# Designing a minibinder for the ribonuclease P protein

The binder covers a patch of exposed strands and flanking helices on the protein component of Treponema ribonuclease P. Hydrophobic side chains line this surface, and positively charged ones, mostly arginines, surround it.

Target sequence: MAASRVSSRCSTVRVTFDACERLRGSCRVRAVFKQGRRFCYGRACLFVLPNGCTCSRFLATFRRGYGKAVARNRARRLSKEAYRALKSSLVPGFDLVLLVSVVEDSLAAYQRLLCVLCDRARLFSEFTAERQE

The starting binder, with 88 residues and three helices: MSEFEREYERILAEFEELDRRIEAGEIPEEEVDETIEELERLMSQAYDLYFDMKEAGEDRELIEKAFFLYEDVMNAYGYMIMVRDRLQ

Structure prediction before any mutation:
Amino acid sequence: MAASRVSSRCSTVRVTFDACERLRGSCRVRAVFKQGRRFCYGRACLFVLPNGCTCSRFLATFRRGYGKAVARNRARRLSKEAYRALKSSLVPGFDLVLLVSVVEDSLAAYQRLLCVLCDRARLFSEFTAERQE
Amino acid sequence: MSEFEREYERILAEFEELDRRIEAGEIPEEEVDETIEELERLMSQAYDLYFDMKEAGEDRELIEKAFFLYEDVMNAYGYMIMVRDRLQ
Repeated sequence: MAASRVSSRCSTVRVTFDACERLRGSCRVRAVFKQGRRFCYGRACLFVLPNGCTCSRFLATFRRGYGKAVARNRARRLSKEAYRALKSSLVPGFDLVLLVSVVEDSLAAYQRLLCVLCDRARLFSEFTAERQE
Repeated sequence: MSEFEREYERILAEFEELDRRIEAGEIPEEEVDETIEELERLMSQAYDLYFDMKEAGEDRELIEKAFFLYEDVMNAYGYMIMVRDRLQ
């Protein structure tokens, strides 16, 4: 019983972080931007849309003039690292798109940014009631 | 120039002209919805191209260029969504 029912659901469950934790496909990204709730802080915004799955998916995108490929790849890496540090504290089941115009090029800056945005989006499981204002 | 490369150059040229106008603040309020629709089309085309190149085993450098084009269009799309929402 568990194997057959679970394997149907498990065949959709992540085998690698790429299959479960990466937001993929232009249709899904469009849905997040068009239907998601938007939360902004500084020169960045987080779009949040429920995904109906057991895990959240995260994508960061940077304004074209942000920098050359090296700078953009570093920024992408830092944003993902910052997200991974927070994700265990967040309510799962959301697609998240971070739209960045400008942010300080440091892990700490991305951590602060995502902490504020996720708090405004009421994604923290422990702090949701405390942060409702 | 391969068919993939030709398609990449076409999408890039269309996007660059649109993005130039976006960057310059030359998109009138009444054209914002149309601009969003155009970016949707370009984003879908860029993603499909990137995916098709990967499936075909195309040159790695060209695959990366297609991915960055998709990413650039996606960012511009998100920006224009924000612009539209500010106008409402």

All structures and outcomes here come from computation, not measurement. Each variant mutates the working design, meaning the best binder so far, and is compared with it.

## 1. E23R, E40K, G78A

What happens when two acids become bases and a glycine gains a methyl group?

The predicted effect is negative. Binder E23 and E40 had formed salt bridges with target R63 and K34. Both disappear, and the binder sits differently, with its R23 near target R72. Charge repulsion is a plausible cause, though G78A may contribute.

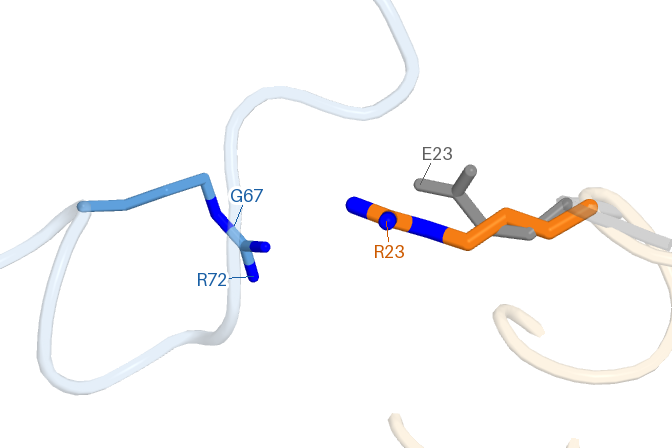
E23R near target G67 and R72, with the old binder overlaid on the new pose (old side chain gray, new orange, target residues blue). The close-ups each come from a single predicted structure, whose polar contacts are dashed; only those that persist from model to model count as bonds in the text.

## 2. E16G, E40D, D85E

How does the binder fare with one acid removed and two resized?

Together these have a negative predicted effect. Binder position 16 gives up its salt bridge to target R64, D40 pairs with target R30 instead of K34, and E85 only grazes the surface. The missing bridge may be the cost, but it is not isolated.

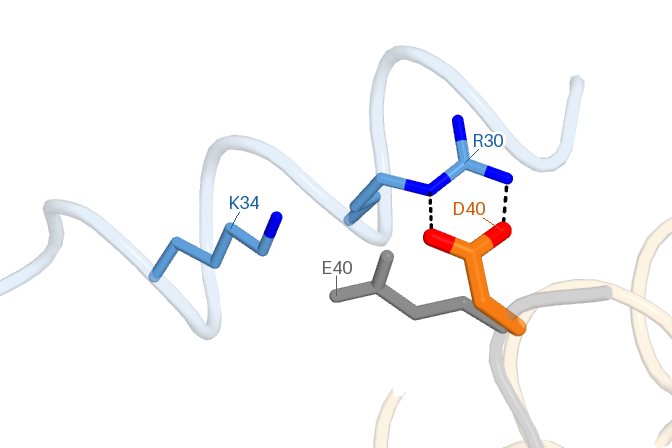
E40D beside target R30 and K34.

## 3. E23Q

Does it matter if this helix 1 glutamate becomes an amide?

The predicted effect is neutral, and the working design keeps E23. Glutamine drops the salt bridge to target R63, which suggests that this pairing is dispensable, perhaps because binder D19 reaches the same arginine.

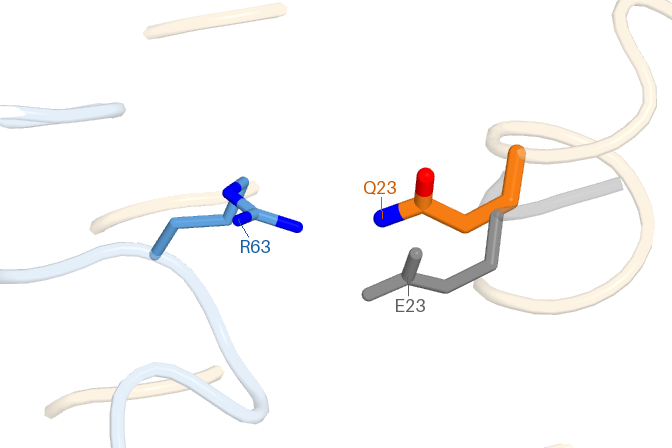
E23Q beside target R63.

## 4. N75H, A76G, G78N

What follows from reshaping the middle of helix 3?

The predicted effect is strongly negative. Binder N75 had hydrogen-bonded to the backbone of target T61 and F62, while G78 lay near target F33, F47 and L99. The variant cannot be placed reliably. Histidine may spoil the backbone bonds, or asparagine may fit poorly against the hydrophobic patch.

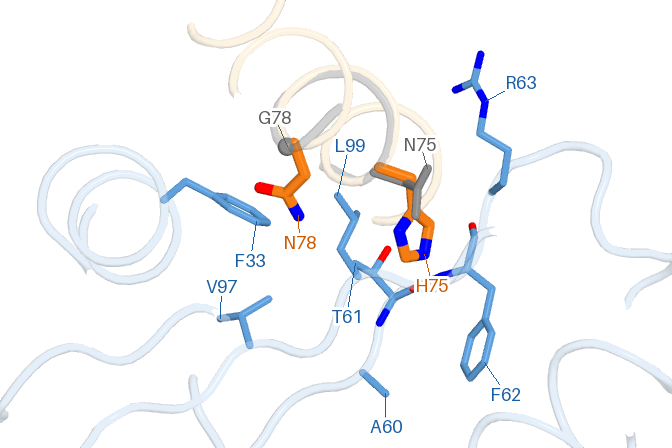
N75H and G78N overlaid on the earlier pose, near target F33, T61, F62 and L99.

## 5. Y47L, A76W, M82W

What do two tryptophans in helix 3 and a leucine in helix 2 do?

Their predicted effect is strongly negative. Binder M82 had nestled among target R38, C45, F47 and L99, with Y47 against target G25 and A76 skimming target R63. Crowding by the new rings is possible, but no dependable pose is available to show it.

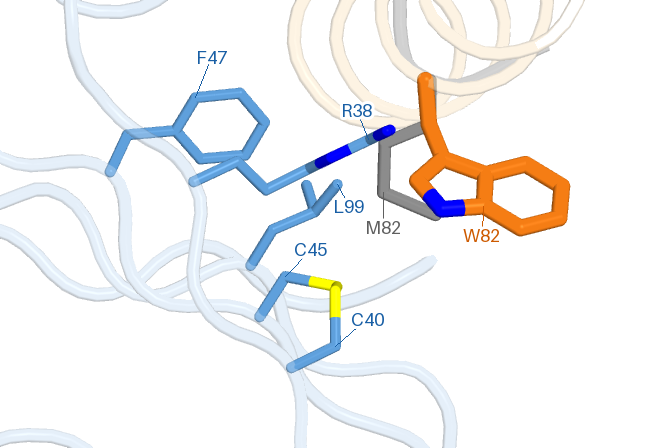
M82W overlaid on the earlier pose, among target R38, C45, F47 and L99.

## 6. Y70S, M74T, D85E

How do two small polar residues and a longer acid compare?

The predicted effect comes out negative. Binder M74 had rested on target V29, F33, L59 and T61; threonine hardly reaches that patch, and S70 loses the tyrosine's light contacts. New salt bridges from binder E85 and D52 to target R38 and R22 apparently cannot repay the lost packing.

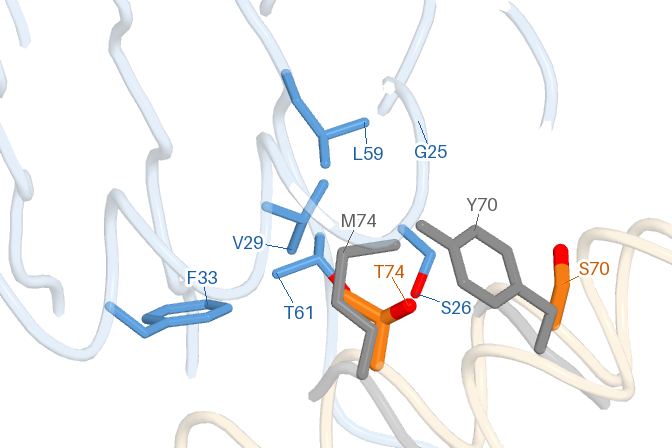
M74T and Y70S near target S26, V29, F33, L59 and T61.

## 7. D85Y

What if an aromatic ring replaces the acid near the end of helix 3?

A large negative effect is predicted. Binder D85 had only brushed target R38, yet the variant has no reliable placement. So slight a contact does not explain the result, although negative charge may suit this basic edge.

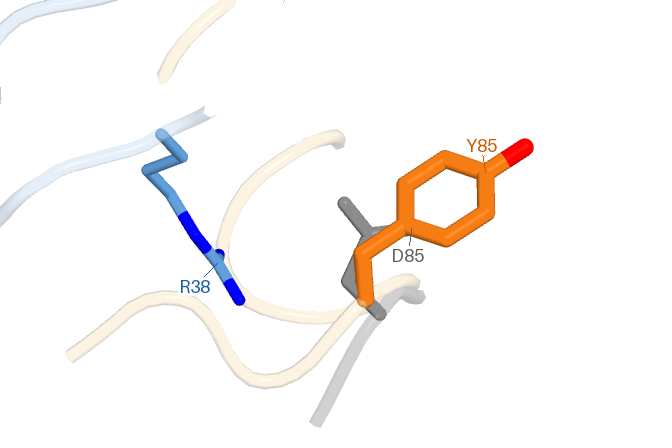
D85Y overlaid on the earlier pose, beside target R38.

## 8. D19Y

And what does the same substitution do in helix 1?

Here too the predicted effect is strongly negative. Binder D19 had a salt bridge to target R63, which tyrosine cannot make. With the new pose uncertain, either lost charge or added bulk beside the target's loop could be responsible.

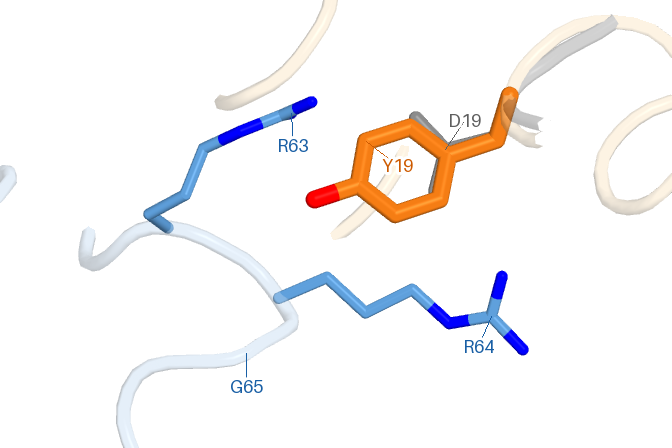
D19Y overlaid on the earlier pose, near target R63, R64 and G65.

## 9. M82L

How does leucine compare with methionine against the target's strands?

The predicted effect is positive, and M82L enters the working design. Leucine keeps the packing against target C45 and F47, though in this model it loses R38 and L99. The contacts alone do not explain the gain; a less flexible side chain may settle more readily here.

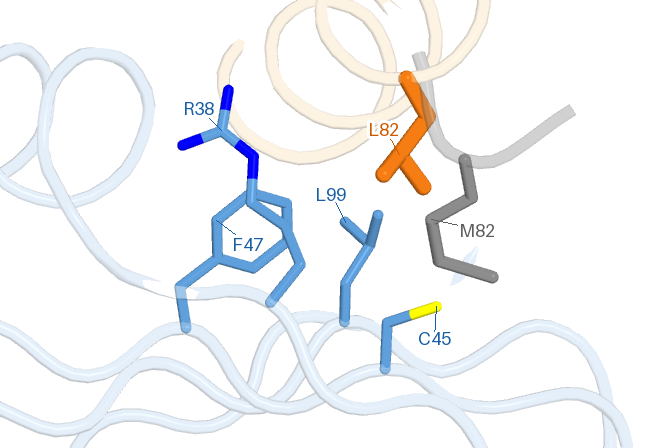
M82L among target R38, C45, F47 and L99.

## 10. I81W

What happens when the neighboring isoleucine becomes tryptophan?

This has a positive predicted effect and is carried forward. Binder I81 had leaned on target F33, whereas W81 covers both F33 and K34. The broad ring probably buries more of this helix, enough to offset binder E40 losing its salt bridge to target K34.

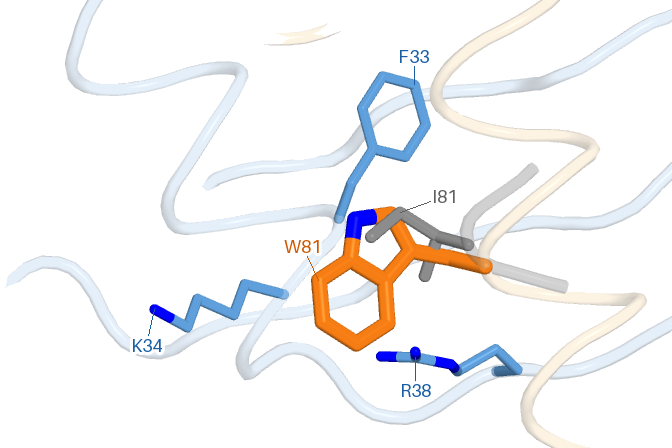
I81W near target F33, K34 and R38.

## 11. E40N, E64L, D72N

What comes of neutralizing three acids?

The predicted effect is strongly negative. In the working design, binder E40 and D72 pair with target R30 and R72, while E64 makes only glancing contact. Both bridges vanish and the binder shifts, bringing its N40 to target C53 and T54. The acids may collectively hold the binder in register.

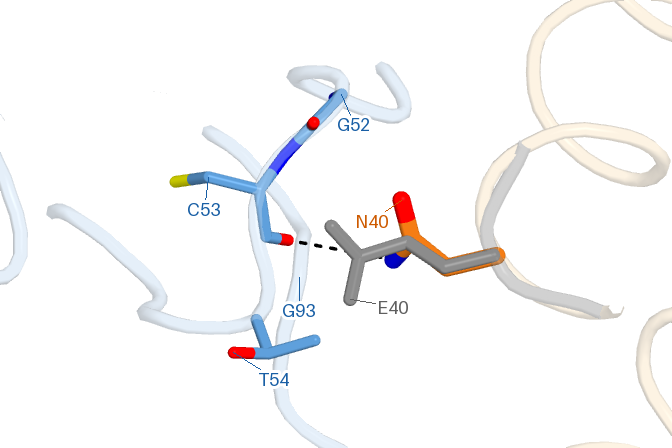
E40N near target C53 and T54, with the old binder overlaid on the new pose.

## 12. Y47L, L82M, D85L

How does restoring methionine alongside two new leucines turn out?

The combination has a strongly negative predicted effect. In the working design, binder Y47 hydrogen-bonds to the backbone of target R22, and D85 pairs with target R38. Leucine side chains can do neither, and L82M undoes an earlier gain. All three may contribute, but no trustworthy pose emerges.

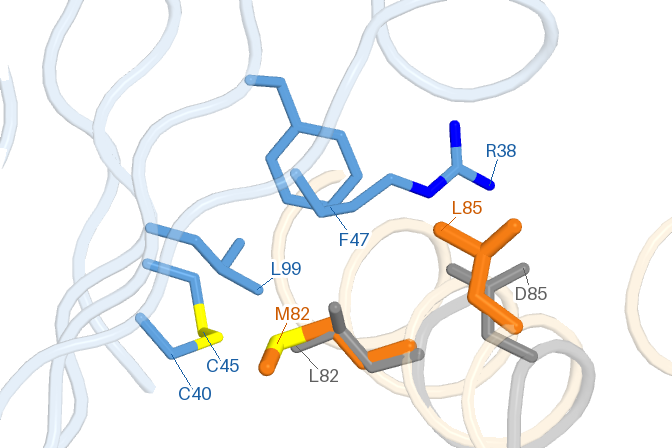
L82M and D85L overlaid on the earlier pose, near target R38, C45 and F47.

## 13. Y47V

What does changing this tyrosine alone reveal?

The predicted effect is negative. Valine loses both the packing and the backbone hydrogen bond at target R22, and only skims R22 and S26. This helix 2 position seems to benefit from tyrosine's reach.

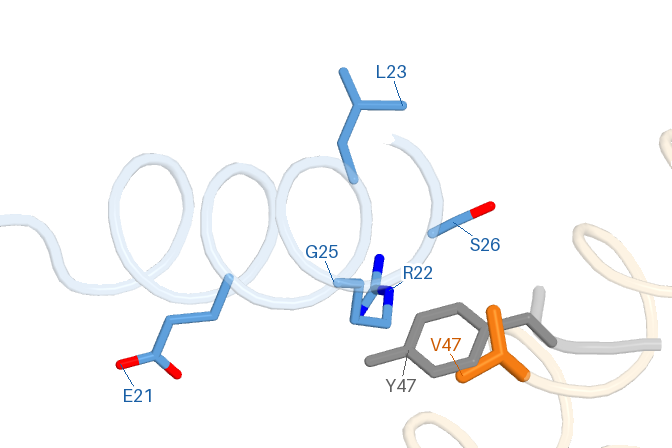
Y47V near target R22, G25 and S26.

## 14. E16D, E40D, M43W

What results from shortening two acids and enlarging a methionine?

A positive effect is predicted, and all three mutations join the working design. Binder D16 and D40 retain salt bridges to target R64 and R30, and D40 adds a backbone hydrogen bond with R30. Where binder M43 touched target R30, W43 also covers V29 and F33. That wider packing is a plausible source of the gain, though the mutations are not tested separately.

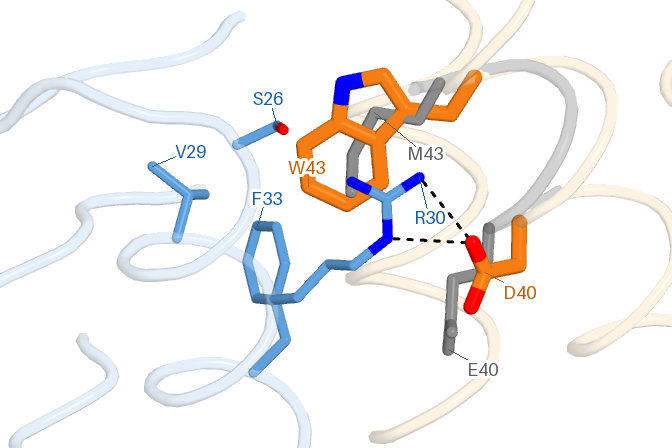
M43W and E40D near target S26, V29, R30 and F33.

## 15. G78F

What if the glycine facing the hydrophobic patch becomes phenylalanine?

The predicted effect is strongly negative. The ring gains packing against target F33, F47, T61, V97 and L99, but binder F15, D19 and M74 lose contacts with target R64, R63 and V29, respectively. Glycine probably lets helix 3 lie close, while a ring disturbs the wider fit.

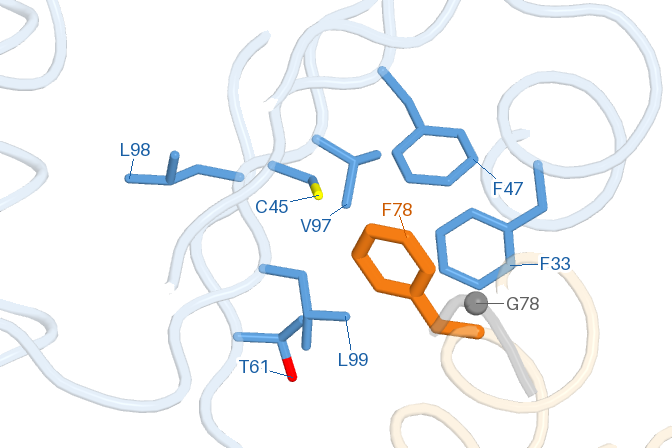
G78F among target F33, F47, T61, V97 and L99.

## 16. W81D

How does an acid serve in place of this tryptophan?

Its predicted effect is strongly negative. Binder D81 forms a salt bridge with target R38 but abandons the packing on F33 and K34. Together with I81W, this suggests that covering surface matters more here than matching charge.

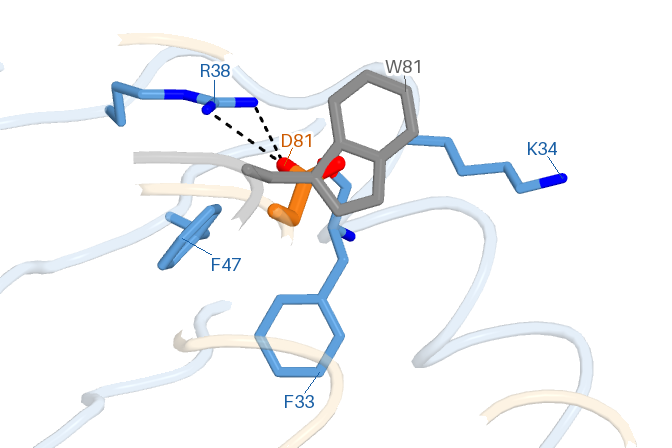
W81D near target F33, K34, R38 and F47.

## 17. F67L

What changes when this helix 3 ring becomes leucine?

The predicted effect is neutral, so F67 stays. Leucine loses the ring's contact with target R76, which appears to contribute little. The bridge from binder D19 to target R63 also goes, suggesting that its loss alone does not account for D19Y.

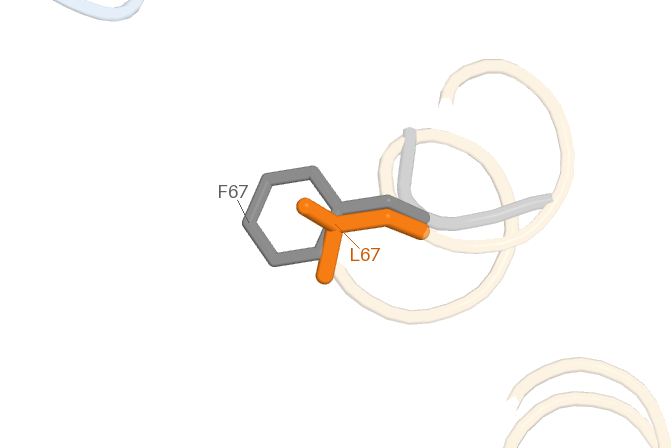
F67L, with the old binder overlaid on the new pose and no target residue close enough to draw.

## 18. S44D

What does adding an acid to helix 2 do?

Essentially no effect is predicted, and S44 is retained. The serine's hydrogen bond to target R30 becomes a salt bridge. Binder D40 already pairs with that arginine, so another acid may add little.

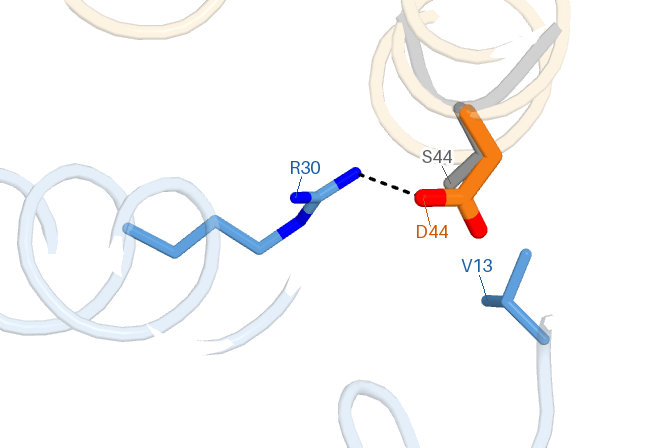
S44D near target V13 and R30, with the old binder overlaid on the new pose.

## 19. F68N

How does a small amide compare with phenylalanine here?

The predicted effect is neutral, leaving the working design unchanged. Binder F68 had lain against target A69 and R72, whereas asparagine just brushes R72. This packing seems to carry little of the interface.

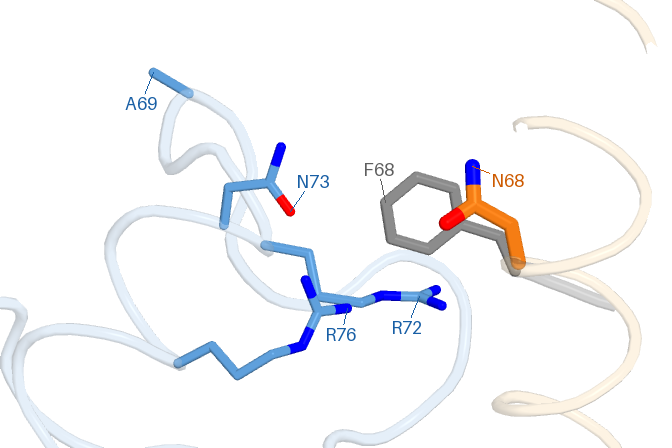
F68N near target A69, R72, N73 and R76.

## What this target wants

The best design is variant 14, which carries E16D, E40D, M43W, I81W and M82L relative to the start. Its predicted binding is far better than the starting binder's.

Final sequence: MSEFEREYERILAEFDELDRRIEAGEIPEEEVDETIEELDRLWSQAYDLYFDMKEAGEDRELIEKAFFLYEDVMNAYGYMWLVRDRLQ

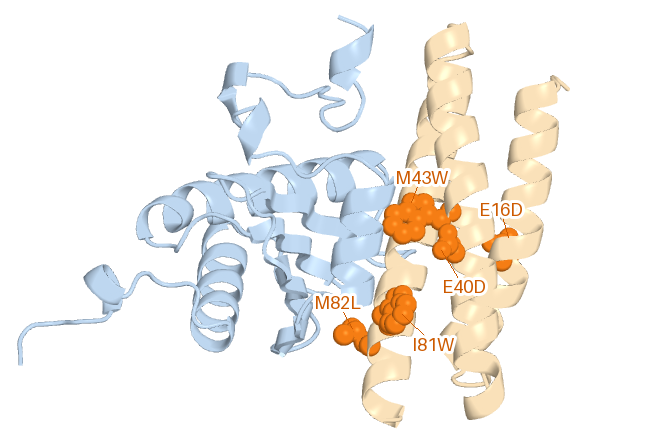
The final complex, with the target pale blue, the binder pale orange and side chains that differ from the start as orange spheres.

The predictions favor hydrophobic side chains sized to their sites. On the binder, that means tryptophan at 81, and probably 43, against the target helix bearing F33, leucine at 82 over target C45 and F47, and probably a long nonpolar residue at 74. They also favor keeping tyrosine at 47 and glycine at 78. Binder N75, which bonds to the target's backbone, looks worth preserving, although it is never changed alone.

Around this center, the favored design places acids at binder positions 16, 19, 40, 71, 72 and 85, facing target arginines. Positions 23, 44, 67 and 68 tolerate the single substitutions tried. The predictions argue against bulk at 78, tyrosine at 19 or 85, removing or reversing several negative charges at once, and trading the packing at 81 for a salt bridge.